# A minibinder against a DUF86 domain-containing protein

The binder covered two helical stretches and their connecting loop on a DUF86 domain-containing protein from Actinomycetota. The helices offered a largely nonpolar surface, while the loop presented charged side chains and exposed backbone. All structures and binding outcomes described here were computed, and none came from an assay.

Target sequence: MTERRMDAEVVRNKLDAIGRARATLARIDPLDASRLEEDGVIAAAVERLLCRMVDLAVETNTHLSGALLNRAPSDYRNSFELAHEAGALTKELVERIKPSVGLRNTIVHEYIKVDYSIVAAAVPLALETYSEYQRQLARFVLDQAKASAR

Starting binder, 64 residues: QMSAEEFFDFIKQRAKLVIRESREAVKNSKGGDREANKKELKQVLLNYRVYAENHGLDWEDILQ

Predicted complex (target, then binder):
């Protein structure tokens, strides 16, 4: 019989992908609204990288909630709450990371115009919060491995 | 670095500003320019309603 378990390799692979997206976004500097308004290639890259980090984190959260809680998130925001319930994230991080979810949902919304002042303001917040997400998840994976290795 | 609450307030203040400017453009224009500005105002209202909904902001407060 197969016991329900978090798959550490799945989580590590997604954290690596988040790290690569974050590193790429961090190299786009300096970044302000005028640069995004004037350079559609940079704007597209920034939008994609922000959305990609959120999507990968939600996929990770969904894996954790399914494997550890036997629950599926009702939406992207709930996925972070379930990752907290599973023990992977602090409540403080969940509250700090929620703006990135709102922004992702806005960027992918059809037929609206993205406000590049908002996007530019979001980048430093996203870089910090997704760095902390990686640290908390990496620690959680290690703690799970220790619990299993008895 | 902004807190999450400061970022939500930044969105709210951006929305209020852009909506106010768009309404003034309608009021201050005539003919074909006024019709174009009314179309832009409709798009602006849609955009910032989506921002408000996705961030849990009070839309009525923004429209004031």
């Amino acid at each position: 019989m197969t016991e329900r378990r978090m798959d550490a390799e799945v989580v590590r692979n997604k954290l690596d992908a988040i790290g690569r997206a974050r590193a790429t976004l961090a190299r786009i500097d300096p970044l302000d609204a005028s640069r995004l308004e004037e350079d559609g290639v940079i704007a597209a890259a920034v939008e994609r990288l922000l959305c990609r980090m959120v999507d990968l984190a939600v996929e990770t959260n969904t894996h954790l909630s399914g494997a550890l809680l036997n629950r599926a998130p009702s939406d992207y925001r709930n996925s972070f709450e379930l990752a907290h319930e599973a023990g992977a994230l602090t409540k403080e991080l969940v509250e700090r990371i929620k703006p990135s979810v709102g922004l992702r949902n806005t960027i992918v919304h059809e037929y609206i115009k993205v406000d590049y002042s908002i996007v530019a303001a979001a980048v430093p917040l996203a870089l910090e919060t997704y760095s902390e997400y990686q640290r908390q998840l990496a620690r959680f994976v290690l703690d799970q491995a220790k619990a299993s290795a008895r | 670095q902004m807190s999450a609450e400061e970022f939500f307030d930044f969105i709210k203040q951006r929305a209020k500003l852009v909506i106010r400017e768009s309404r003034e453009a309608v009021k201050n224009s005539k003919g074909g320019d006024r019709e174009a500005n009314k179309k832009e105002l409709k798009q602006v209202l849609l955009n910032y309603r989506v921002y408000a909904e996705n961030h849990g902001l009070d839309w009525e407060d923004i429209l004031q």

Binder helix 1 lay across target Pro99, Ile118 and Ala121, and helix 2 ran along the target from Gly102 to Asp115. Each variant was made from, and compared with, the reference: the best design so far, initially the starting binder.

## The nonpolar patch and the neighbouring loop

F10I/R14L/N47H was predicted to bind far more weakly than the reference. Binder Phe10 and Arg14 had rested on target Ser117 and Ile118, Arg14 had formed a salt bridge with target Asp115, and binder Asn47 had hydrogen-bonded to the backbone of target Lys113. The variant could not be placed reliably, and no single mutation could be blamed.

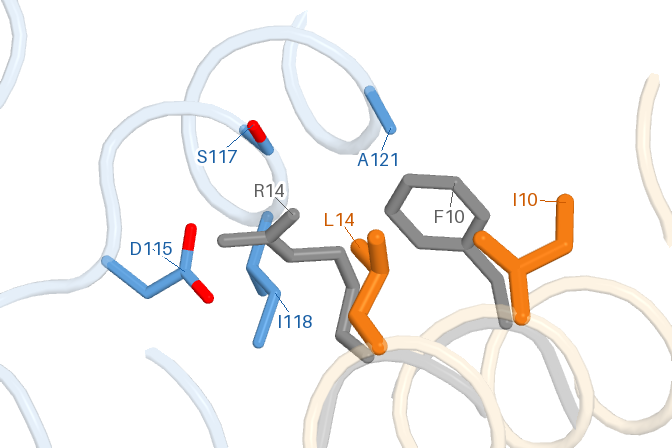
R14L and F10I laid onto the reference pose near target Asp115, Ser117, Ile118 and Ala121, with old side chains gray, new ones orange and target residues blue. Here and below, any dashes link polar atoms that lie close in one sampled model; only those that persist from model to model count as bonds in the text.

With A4Y/F7V/I11V, computed binding went down steeply. Binder Phe7 had spanned target Pro99, Ile118, Ala121, Ala122 and Leu125, flanked by binder Ala4 and Ile11. No dependable complex emerged. The valines may have left this patch underfilled, or the tyrosine may have crowded its edge.

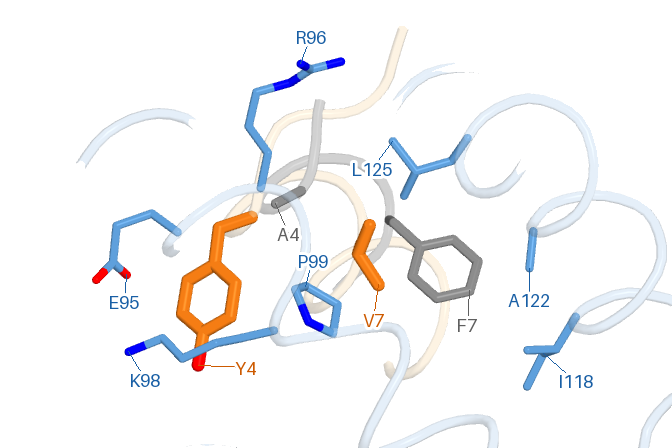
F7V and A4Y beside target Arg96, Pro99, Ile118 and Leu125.

F10V left predicted affinity about the same and was not kept. Valine still reached target Ile118 and Ala121 but lost Ser117. Other contacts shifted too: binder Met2 met target Ala121, for example, while binder Ala4 left target Pro99. A smaller nonpolar side chain apparently sufficed at position 10.

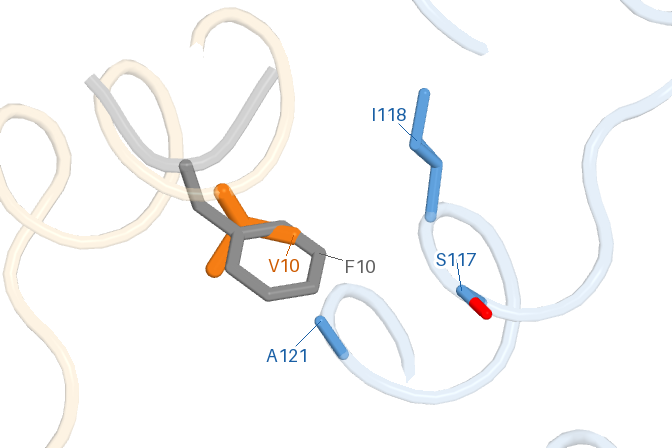
F10V with target Ser117, Ile118 and Ala121.

A4M/F7L/Y48F was expected to be a much weaker binder. It altered the binder residues facing target Pro99 and removed the hydroxyl of binder Tyr48, which had hydrogen-bonded to target Asp115. Either change could have mattered, but there was no trustworthy model of the complex to inspect.

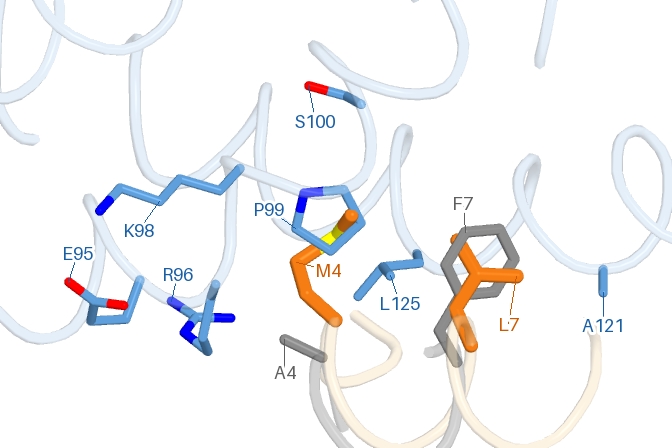
F7L and A4M laid onto the reference pose near target Arg96, Pro99, Ala121 and Leu125.

Predicted affinity fell sharply with N47M. Methionine stayed against target Ile112 and Lys113 but lacked the asparagine's hydrogen bond to the Lys113 backbone. Binder Gln43 also lost its bond to the backbone of target Tyr111, so the longer side chain may have disturbed how helix 2 sat against the loop.

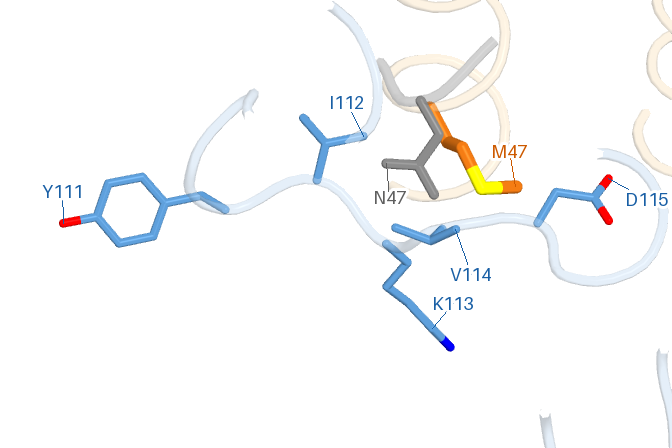
N47M alongside the target loop from Tyr111 to Asp115.

R14H was predicted to bind much more weakly. Binder Arg14 had paired with target Asp115 while lying across Ser117 and Ile118. Histidine is shorter and mostly uncharged at neutral pH, so it probably could not do both jobs, although the variant's placement was too uncertain to show this.

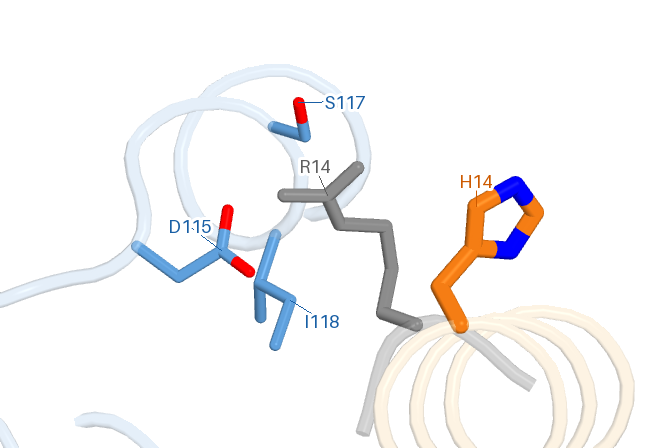
R14H laid onto the reference pose near target Asp115, Ser117 and Ile118.

Computed binding went far down with Y51R/N54H. Binder Arg51 gained a salt bridge to target Asp115 but gave up the tyrosine's contact with target Ile118. Binder His54 lost the asparagine's hydrogen bond to target Thr106, and binder Gln43 and Asn47 lost theirs to the loop backbone. The new charge pair apparently did not offset these losses.

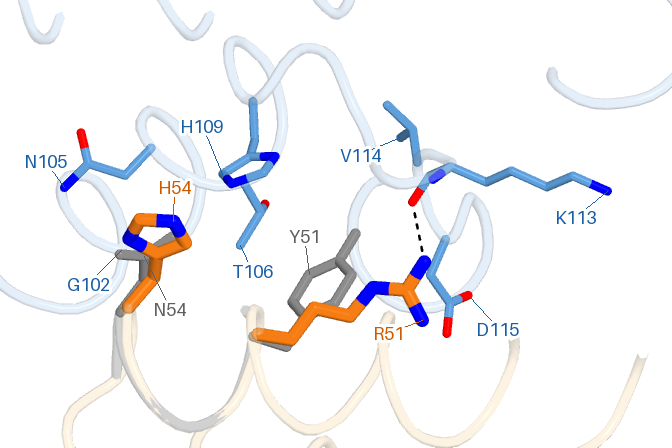
Y51R and N54H among target Gly102, Thr106, His109, Lys113 and Asp115.

A4R/F7I/V50M was expected to be a far weaker binder. Binder Arg4 formed a salt bridge with target Glu95, and binder Met50 added a contact with target Tyr111. However, binder Ile7 held only target Ala121 and Leu125, letting go of Pro99, Ile118 and Ala122, and binder Gln43 again lost its backbone bond. Poorer coverage of the nonpolar patch was a plausible cause, though it was not tested alone.

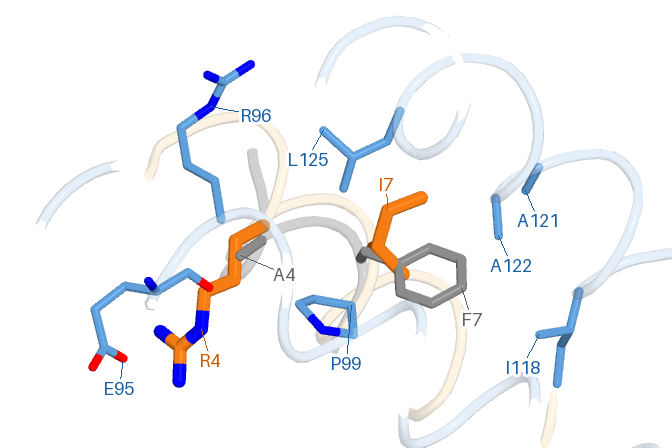
F7I and A4R with target Glu95, Pro99, Ile118, Ala121 and Leu125.

N47T made little difference to computed binding, and the reference stayed. Threonine touched only target Ile112, with no hydrogen bond to the Lys113 backbone. That bond therefore seemed dispensable, and methionine's size or shape became the likelier explanation for the N47M result.

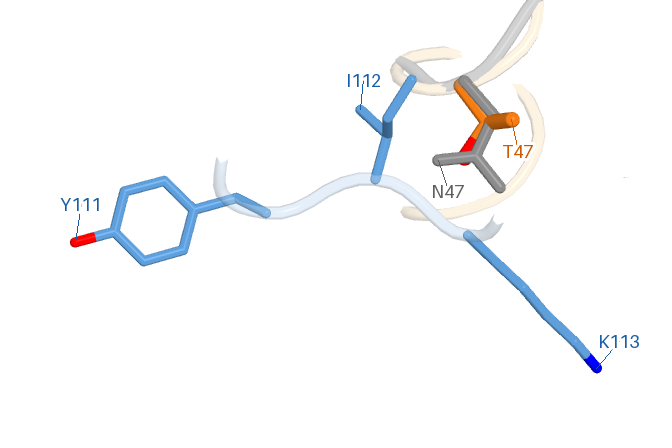
N47T next to target Tyr111, Ile112 and Lys113.

With R14N, predicted affinity fell a long way. The model gave no reliable arrangement, but a short, neutral amide could not reproduce the salt bridge to target Asp115. Together with R14H, this suggested that binder position 14 needed arginine's reach, its charge or both.

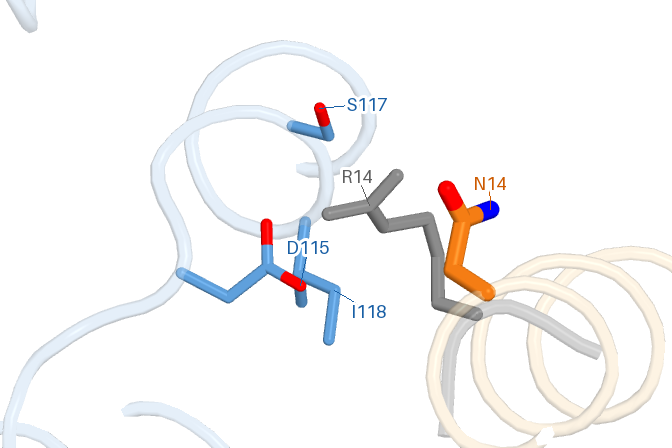
R14N laid onto the reference pose beside target Asp115, Ser117 and Ile118.

## The rim near target Glu128 and Arg77

Q1S/G56E was predicted to bind more tightly and became the reference. Binder Gln1 had only grazed the target, whereas Ser1 sat against target Pro124 and hydrogen-bonded to Glu128. Binder Gly56 had made no lasting contact, whereas Glu56 formed a salt bridge with target Arg77. Either polar addition could have contributed.

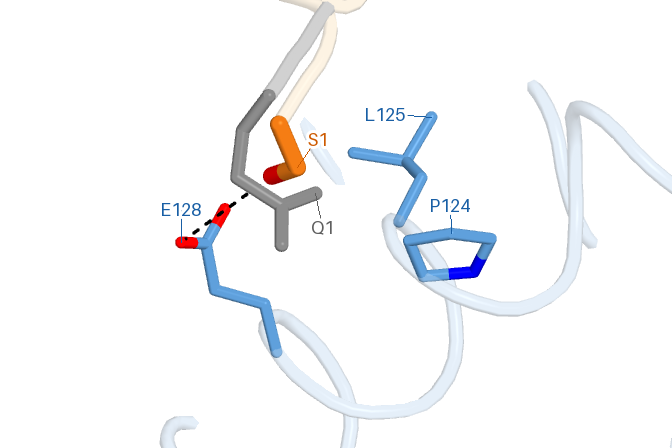
Q1S with target Pro124, Leu125 and Glu128.

Predicted affinity held roughly steady with E56T, so binder Glu56 was retained. Threonine lost the salt bridge and merely brushed target Arg77. The charge pair thus appeared to add little, perhaps because water competes well at an interface's edge. This pointed indirectly to binder Ser1 as the source of the preceding gain.

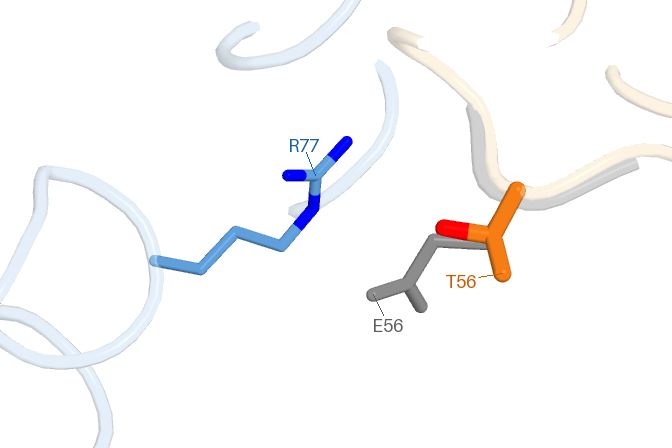
E56T beside target Arg77.

## The central surface from target Pro99 to Ile118

N54F was expected to bind about as well as the reference and was not carried forward. Binder Phe54 kept the backbone hydrogen bond to target Arg77 and replaced the hydrogen bond to target Thr106 with packing against Thr106 and His109. The added surface may have balanced the lost polar contact.

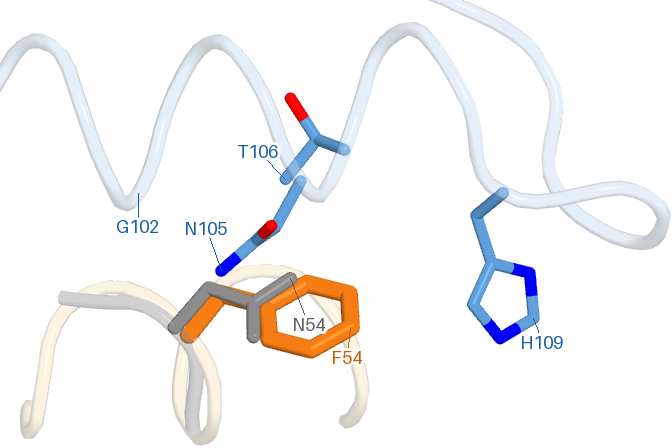
N54F with target Gly102, Asn105, Thr106 and His109.

Y48N sent computed binding sharply down. Binder Tyr48 had both leaned on target Asp115 and hydrogen-bonded to it, while Asn48 had no persistent contact with the target. Asparagine can donate hydrogen bonds too, but it was presumably too short to deliver one here.

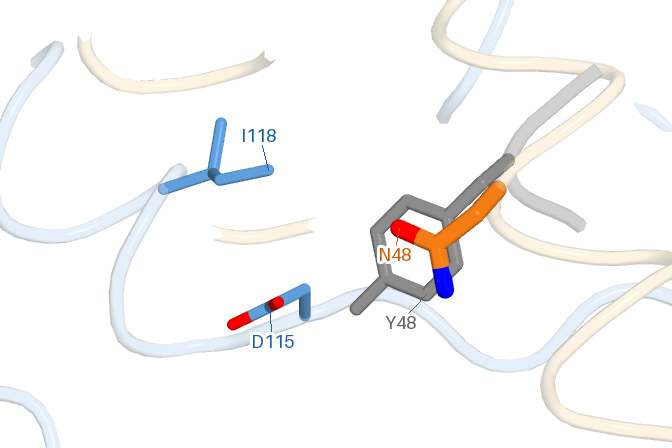
Y48N near target Asp115 and Ile118.

F7W was predicted to bind more weakly. Tryptophan covered the same target residues as phenylalanine, but binder His55 lost its packing against target Pro99 and Leu103. The larger ring may have fitted at the expense of this neighbour on helix 2.

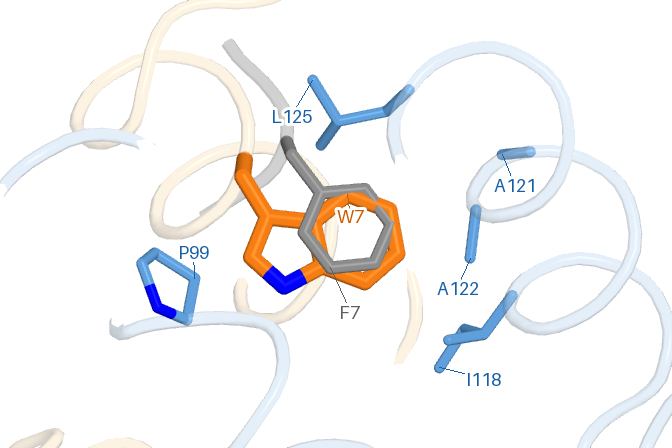
F7W among target Pro99, Ile118, Ala121, Ala122 and Leu125.

Predicted affinity rose with F8L, which joined Q1S/G56E in the reference. Both the old and new side chains touched target Pro99, and no other contact changed, so the contacts did not explain the gain.

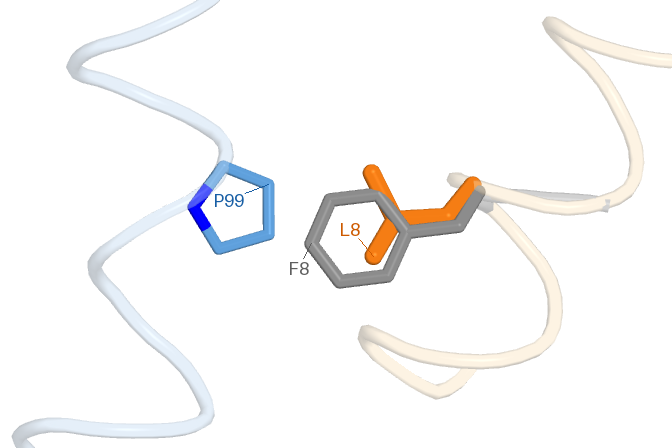
F8L beside target Pro99.

V18K/K30G/Y51F was expected to be a stronger binder, and all three mutations were kept. Binder Phe51 lost the tyrosine's hydrogen bond to the backbone of target Asp115 but added contacts with target Leu103 and Val114. Binder His55 gained a bond to the backbone of target Pro99. Binder Lys18 only skimmed target Asp115, and binder position 30 had no stable contact before or after. Better nonpolar packing by Phe51 was a reasonable interpretation, but the mutations were not separated.

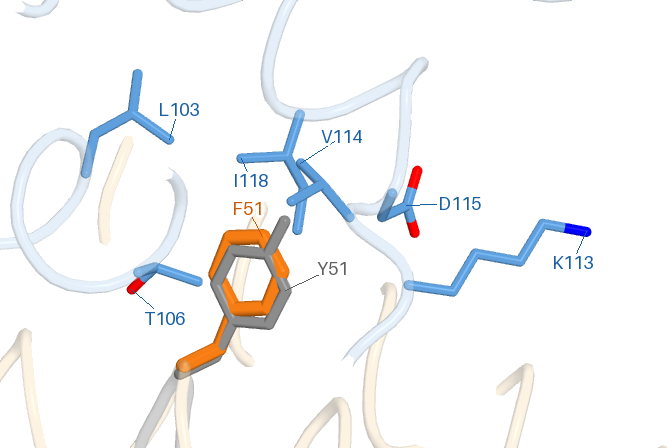
Y51F with target Leu103, Thr106, Val114, Asp115 and Ile118.

## The whole interface

The best design overall carried Q1S/F8L/V18K/K30G/Y51F/G56E. It was predicted to bind far more tightly than the starting binder, and its interface was modelled with confidence.

Final sequence: SMSAEEFLDFIKQRAKLKIRESREAVKNSGGGDREANKKELKQVLLNYRVFAENHELDWEDILQ

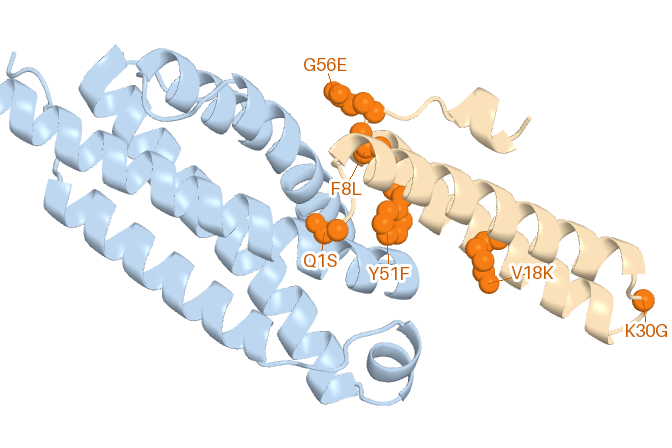
The final complex, with the target pale blue, the binder pale orange and the side chains that differ from the start as orange spheres.

The predictions favored a binder that covered the target's nonpolar surface with well-sized side chains and reached target Asp115 with long polar ones. Binder Phe7 suited the patch between target Pro99 and Leu125, where tryptophan did worse and smaller residues appeared only in combinations with much lower predicted affinity. Binder Arg14 and Tyr48 held target Asp115, and shortening either was heavily penalized. Leucine was preferred to phenylalanine at binder position 8. The best design also had a nonpolar ring at binder position 51 and a small hydrogen-bond donor at position 1, though neither was tested alone.

There was more freedom at binder positions 10, 54 and 56, which accepted valine, phenylalanine and threonine respectively. Binder position 47 took a compact asparagine or threonine but not methionine. The predictions also argued against disturbing the fit along the target loop, since loss of the bond from binder Gln43 to target Tyr111 repeatedly accompanied a large fall in computed binding. Finally, they gave no support to trading established packing for an extra salt bridge.